Reshaping a minibinder against acylphosphatase

The binder covered a patch of a Pseudomonadota acylphosphatase where a glycine-containing loop runs into a helix. The patch offered exposed backbone and small nonpolar surfaces, bordered by arginines and a loop bearing two prolines and a tyrosine.

Target sequence: MADTGRDAETAVRIIVRGRVQGVGYRAFVLSQAQARGIAGWVRNRRNGDVEAVFAGPGGAVKALCEICREGPPYAAVEALDIIPADRQELSEVDMQDRFVLRPTL

Starting binder sequence: SKTAEEIARALAELQDGQQKYRNGDKAEDLLKEAKKRAKSLNELFRKLERQGASDEYIDQLNDIVDGNQLLKVALEEQIARQQ

Backbone model:
Amino acid sequence: MADTGRDAETAVRIIVRGRVQGVGYRAFVLSQAQARGIAGWVRNRRNGDVEAVFAGPGGAVKALCEICREGPPYAAVEALDIIPADRQELSEVDMQDRFVLRPTL
Amino acid sequence: SKTAEEIARALAELQDGQQKYRNGDKAEDLLKEAKKRAKSLNELFRKLERQGASDEYIDQLNDIVDGNQLLKVALEEQIARQQ
Repeated sequence: MADTGRDAETAVRIIVRGRVQGVGYRAFVLSQAQARGIAGWVRNRRNGDVEAVFAGPGGAVKALCEICREGPPYAAVEALDIIPADRQELSEVDMQDRFVLRPTL
Repeated sequence: SKTAEEIARALAELQDGQQKYRNGDKAEDLLKEAKKRAKSLNELFRKLERQGASDEYIDQLNDIVDGNQLLKVALEEQIARQQ
């Protein structure tokens, strides 16, 4: 499993603040995660934030986070916080083994 | 209501673009349409925010915005492959 020569697997939760809803941010993240083979999910929060969990090779996860700082056209990202994902989130992502959109919370 | 009608129109326009994509219409024309639609959707979203629209309406519109973004990305990738 870890014998593929890839970067060490990592998982993070991100919180994105700013004008990040109504601009196609979730679809942007989905497309970028799929292009990088990253598993996880993204969703809107009722407070206007976007929340995501990324799981995959550490270099790919890092690159995805950097791309998320720009976002799609019309997005204005004011902050992107990266925190470790918890065990329950990691278990759910491992079961999916793909990147999905989730309902707003 | 007026908000529900605006959202229904936005959805119908997206669905029309998606159907044209499935029909194999010219990707450059569809991308131009998708970019114009993205602008209109953003304007509608800001309007609904100002009006305090319900969570249900906001969720529906956000889904339409995401659908349009996915279509836009698909068209950009198709055009890039045709290079």

The 83-residue binder faced this surface with its second and third helices. All structures and changes in binding were computed by a model, not measured. Each trial made substitutions in the parent sequence, meaning the best design so far.

Trial 1. Glutamine went in place of Asn62, a third-helix residue that hydrogen-bonded to the target's Gly22 backbone and, through its own backbone, to target Arg26. The variant came out far behind in the prediction. It could not be docked reliably, but one extra methylene may have pushed the amide past its partner.

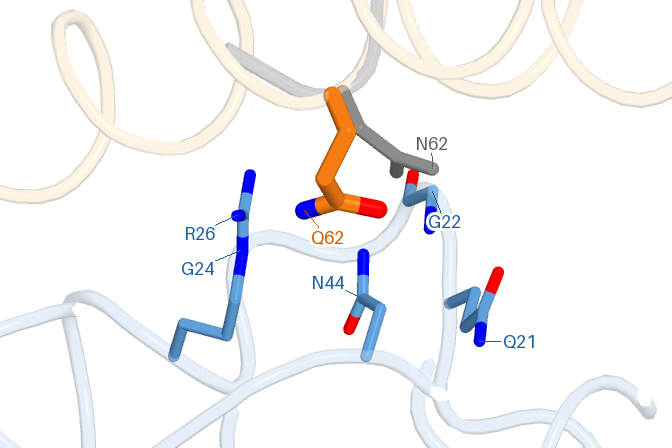
Glutamine (orange) in place of Asn62 (gray), overlaid on the parent's pose, with target residues including Gly22 and Arg26 in blue. Each close-up shows one of several predicted models, with close polar atoms joined by dashes; the text goes by what most predictions agree on, which may be fewer bonds.

Trial 2. The second helix received asparagine in place of Lys39, which had grazed target Tyr74. The prediction put this design behind the parent sequence. Asn39 hydrogen-bonded to Tyr74 and rested against it, but binder Asn42, Asn62 and Asp66 lost hydrogen bonds to target Gly22, Arg26 and Ala27, respectively. The new contact may have come at the cost of central alignment.

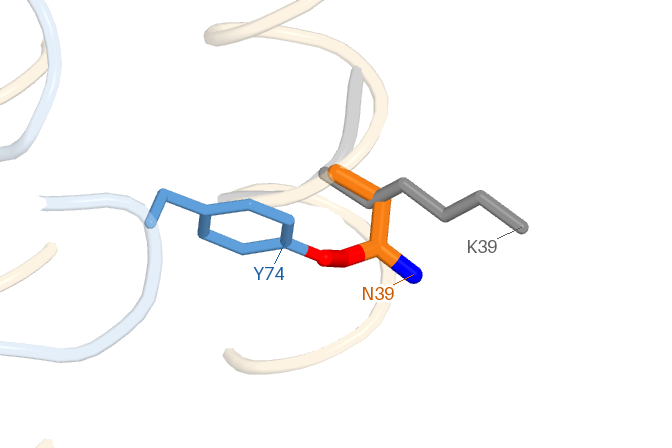
Asparagine in place of Lys39, with target Tyr74.

Trial 3. The third helix took glutamate in place of Asp59, which formed a salt bridge with target Arg46, and arginine in place of Lys72, which brushed target Pro73. Together they came out behind in the prediction. Arg72 remained marginal, Glu59 lost the bridge, and binder Asn62 and Asp66 lost hydrogen bonds. Both charges were preserved, suggesting a problem of geometry.

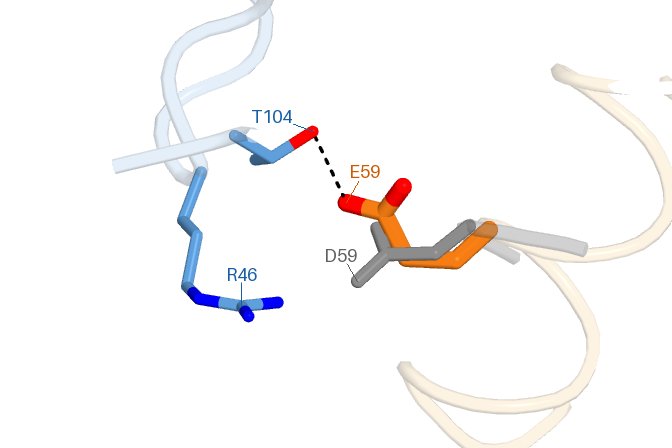
Glutamate in place of Asp59, with target Arg46 and Thr104.

Trial 4. Aspartate in place of Glu6, off the interface in the first helix, accompanied tyrosine in place of Phe45, a second-helix residue lying against target Gln21 and Gly22. In the prediction, the pair finished behind. Tyr45 kept those contacts, Asp6 made no lasting ones, and binder Lys39 settled against target Tyr74. The contacts did not explain the setback.

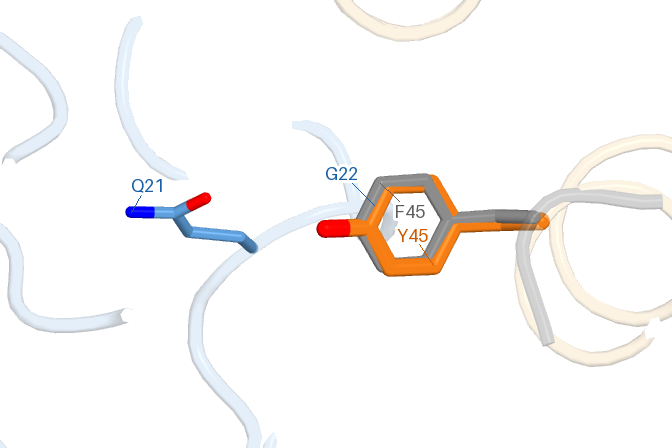
Tyrosine in place of Phe45, with target Gln21 and Gly22.

Trial 5. Leucine went in place of Asn42, which reached from the second helix to hydrogen-bond with the target's Gly22 backbone and lean on its Tyr74. This fell far behind in the prediction. Leucine retained only the Tyr74 contact, and a nonpolar side chain probably suited the neighboring polar backbone poorly.

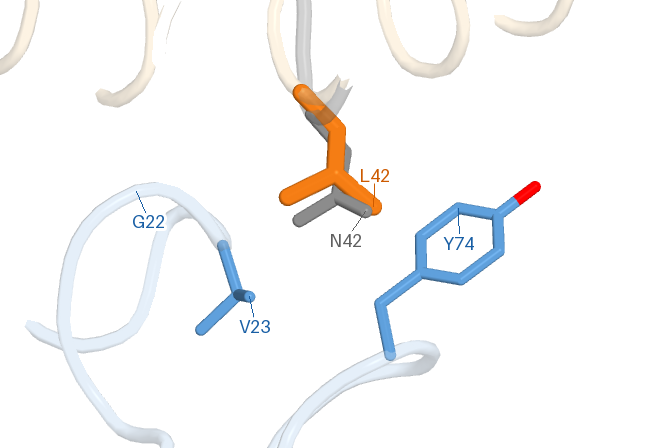
Leucine in place of Asn42, with target Gly22, Val23 and Tyr74.

Trial 6. The substitution was valine in place of Leu70, a third-helix residue resting on Ala27 and Leu30 of the target helix. The prediction left it far behind, with no dependable binding arrangement. Valine is shorter and branches nearer the backbone, so it may have fitted this surface poorly or weakened the binder's helix.

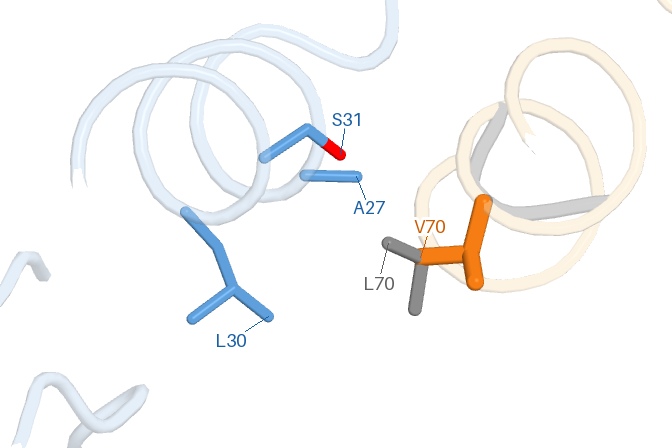
Valine in place of Leu70, overlaid on the parent's pose, with target Ala27, Leu30 and Ser31.

Trial 7. Serine in place of Phe45 was paired with glutamine in place of Asp59. The old residues had covered target Gln21 and Gly22 and bridged to target Arg46, respectively. The design came out far behind in the prediction, and its placement was uncertain. Losing the ring, the charge or both could have been responsible.

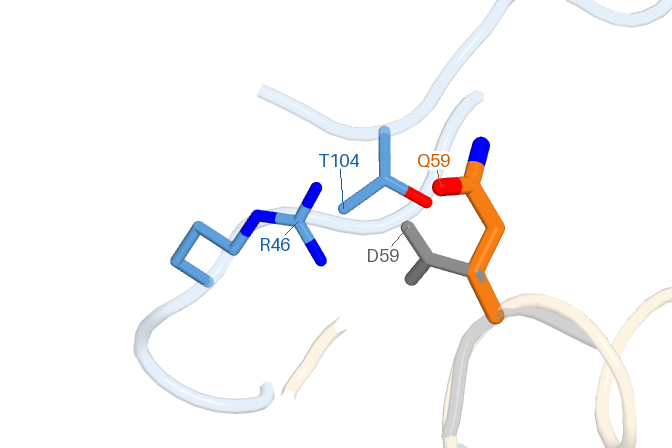
Glutamine in place of Asp59, overlaid on the parent's pose, with target Arg46 and Thr104.

Trial 8. Tyrosine in place of Phe45, beside target Gln21 and Gly22, was combined with phenylalanine in place of Gln69, a third-helix residue touching target Gly24 and Ala27. This came out ahead in the prediction, and both substitutions entered the parent sequence. Tyr45 kept its predecessor's contacts, while Phe69 nestled against target Ala27, Phe28 and Pro72. Binder Asn42 lost its hydrogen bond. An aromatic ring plausibly suited that nonpolar patch, although Phe69 was not tested alone.

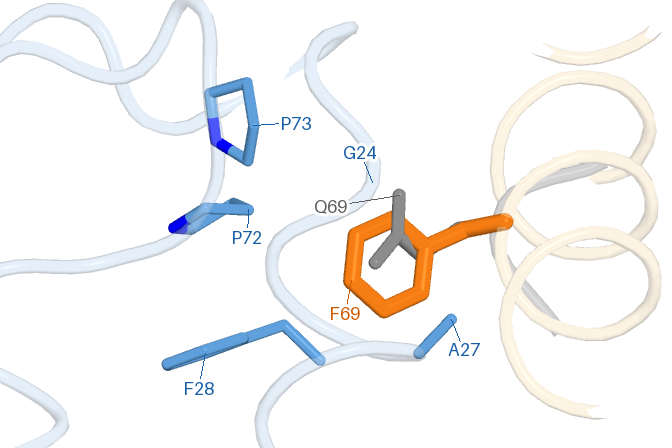
Phenylalanine in place of Gln69, with target residues including Ala27, Phe28 and Pro72.

Trial 9. Arginine went in place of Tyr45, which lay on target Gln21 and Gly22, and isoleucine in place of Leu70, which met target Ala27 and Leu30. The prediction placed the variant far behind its parent and gave no trustworthy pose. Either exchanging a flat ring for a flexible charged chain or moving leucine's branch point might have spoiled the fit.

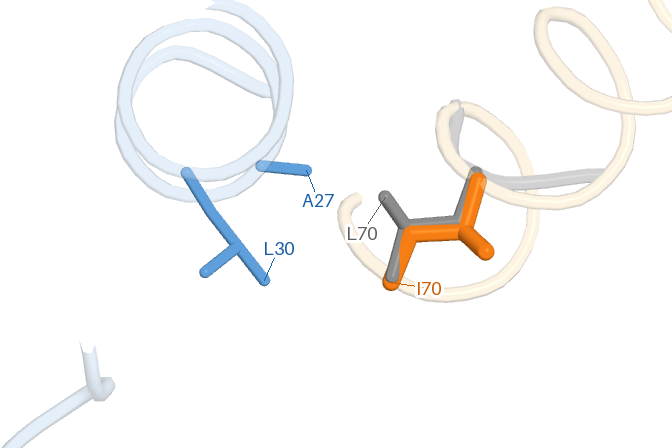
Isoleucine in place of Leu70, overlaid on the parent's pose, with target Ala27 and Leu30.

Trial 10. The third helix received threonine in place of Asp63, a salt-bridge partner of target Arg26, and methionine in place of Leu70, the contact for target Ala27 and Leu30. The pair landed far behind in the prediction. The bridge and the Leu30 contact disappeared, apparently outweighing new hydrogen bonds from binder Asn42 and Tyr45 to the target loop.

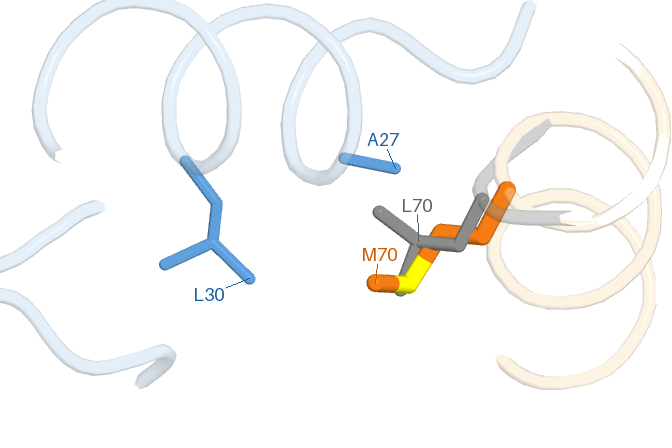
Methionine in place of Leu70, with target Ala27 and Leu30.

Trial 11. Valine went in place of both Lys39, which skimmed target Tyr74, and Phe69, which sat against target Ala27, Phe28 and Pro72. The result came out behind in the prediction. Val39 stayed peripheral, Val69 reached only Ala27, and binder Val65 lost contact with target Gly22. Reduced nonpolar coverage was a likely cause, though the substitutions were not separated.

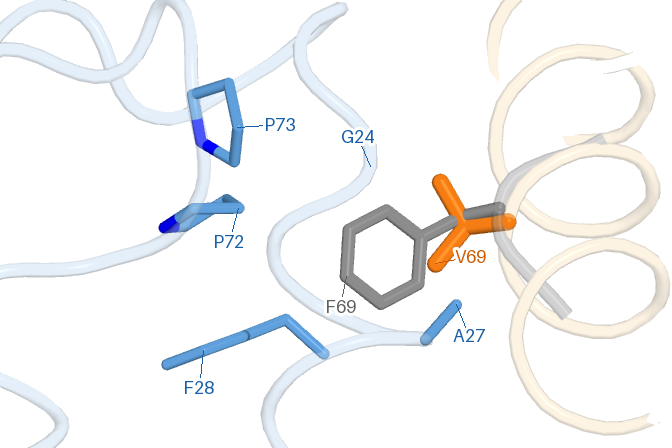
Valine in place of Phe69, with target residues including Ala27, Phe28 and Pro72.

Trial 12. Threonine in place of Asn62, which hydrogen-bonded to target Gly22, came with isoleucine in place of Leu70, which touched target Ala27 and Leu30. In the prediction, this design trailed far behind. Thr62 lost the bond and only grazed target Arg26 and Asn44, while Ile70 kept just Ala27. Both branch close to the backbone, which may have compromised reach or helix stability.

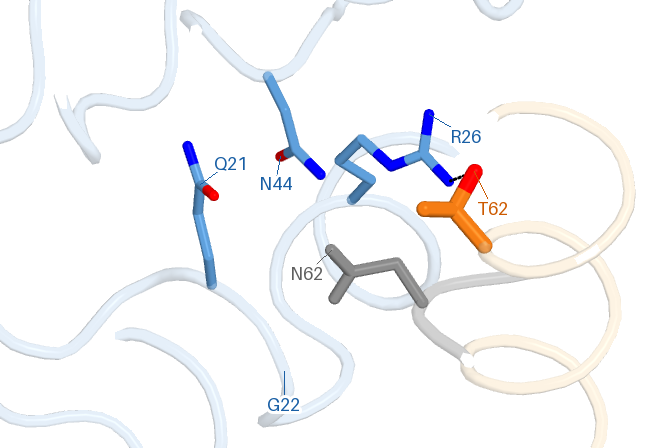
Threonine in place of Asn62, with target Gln21, Gly22, Arg26 and Asn44.

Trial 13. Methionine in place of Leu70, opposite target Ala27 and Leu30, was the sole substitution. It came out far behind in the prediction. Met70 touched Ala27 but missed Leu30, and a new hydrogen bond from binder Tyr45 to target Gln21 did not compensate. Taken with the valine result, this suggested that leucine's shape mattered beyond its nonpolar character.

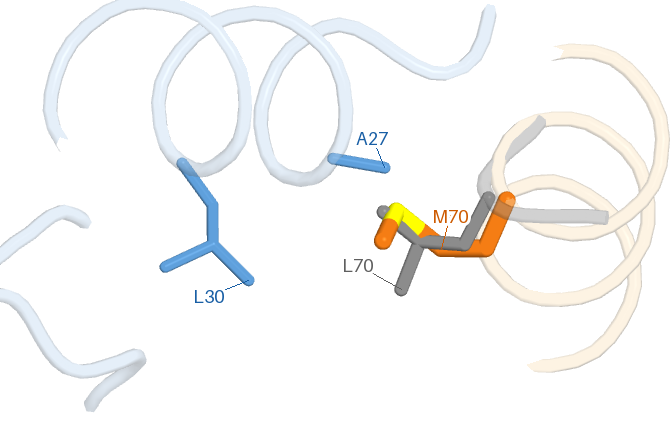
Methionine in place of Leu70, with target Ala27 and Leu30.

Trial 14. Serine went in place of Lys39, and methionine in place of third-helix Val73. The old residues had only glancing contact with target Tyr74 and Ser31, respectively. The prediction put the combination far behind. Ser39 remained marginal, Met73 pressed against Ser31, and binder Phe69 gained contact with target Gly24, leaving the drop unexplained.

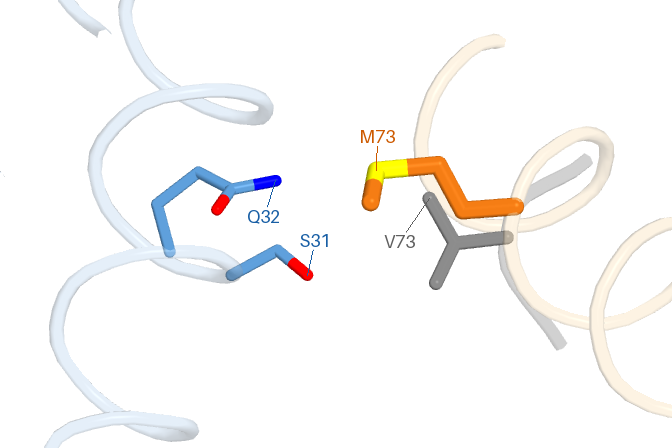
Methionine in place of Val73, with target Ser31 and Gln32.

Trial 15. Histidine went in place of the binder's Arg46, a second-helix residue close to target Arg19. The variant came out ahead in the prediction and became the parent sequence. His46 touched Arg19 only lightly, and binder Asn42 regained its hydrogen bond to target Gly22. Histidine is mostly uncharged at neutral pH, so it probably relieved repulsion between the two arginines.

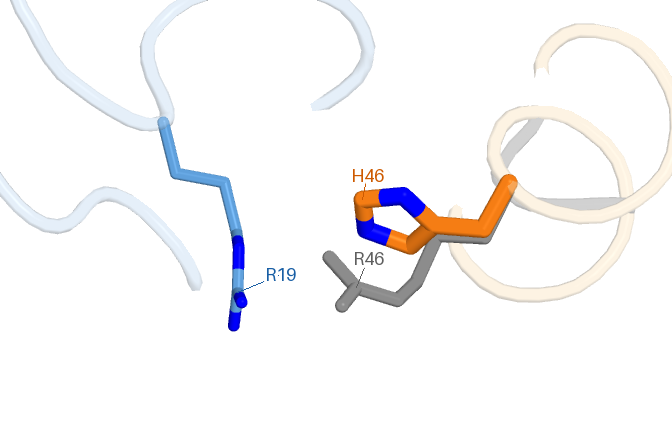
Histidine in place of binder Arg46, with target Arg19.

Trial 16. The third helix took glutamine in place of Leu61, which had no consistent target contact, and alanine in place of Val65, which rested on target Gly22 and Val23. These came out ahead in the prediction, and both were kept. Gln61 lay against Gly22 and hydrogen-bonded to its backbone, while Ala65 retained Val23. Binder Asn62 gained a hydrogen bond to target Asn44, and binder Asn42 lost its bond to Gly22. The smaller alanine may have made room for glutamine, but neither was tested alone.

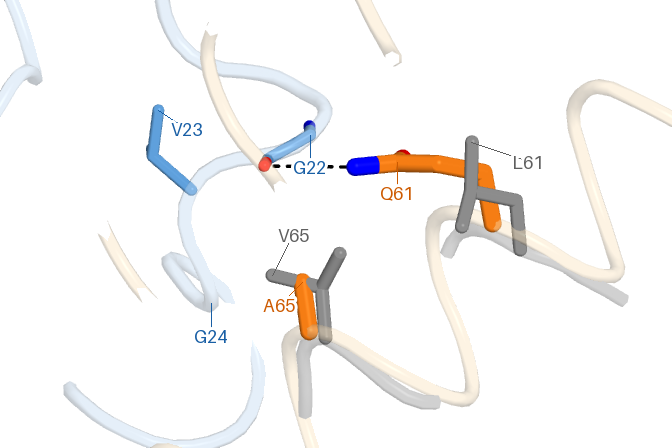
Glutamine in place of Leu61 and alanine in place of Val65, with target Gly22, Val23 and Gly24.

The best design overall carried Tyr45, His46, Gln61, Ala65 and Phe69, and came out far ahead of the starting binder in the prediction.

Final binder sequence: SKTAEEIARALAELQDGQQKYRNGDKAEDLLKEAKKRAKSLNELYHKLERQGASDEYIDQQNDIADGNFLLKVALEEQIARQQ

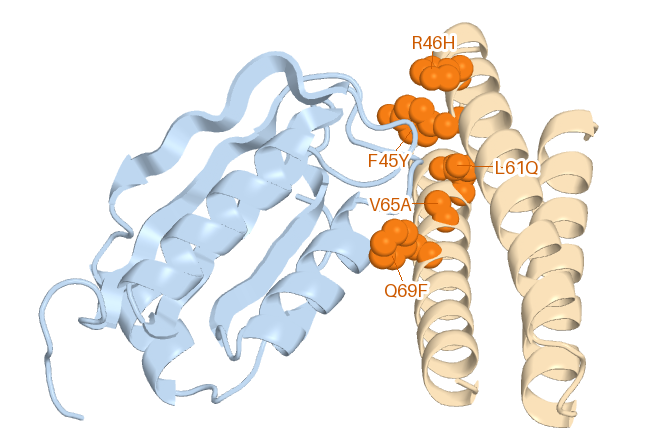
The final complex, with the target pale blue, the binder pale orange and the substituted side chains as orange spheres.

The predictions favored amide side chains around the target's Gly22 loop: binder Asn42 and Asn62, plus Gln61 paired with a small Ala65. Asn42's own hydrogen bond came and went among the improved designs, so its polarity or shape may have mattered more. Every parent kept an aromatic ring at binder position 45 against that loop.

Along the target helix, the favored designs had phenylalanine at binder position 69 and leucine at 70, although that leucine's contact with target Leu30 did not persist in the final model. The target's arginines were best met by acidic or neutral partners: binder Asp55 and Asp59 for target Arg46, binder Asp63 and Asp66 for target Arg26, and binder His46, ultimately hydrogen-bonded, for target Arg19.

The predictions argued against a positive charge facing target Arg19, against replacing binder Leu70 or Asn62 even with similar residues, and against leucine at binder position 42. Added contacts at the rim were no guarantee of better predicted binding.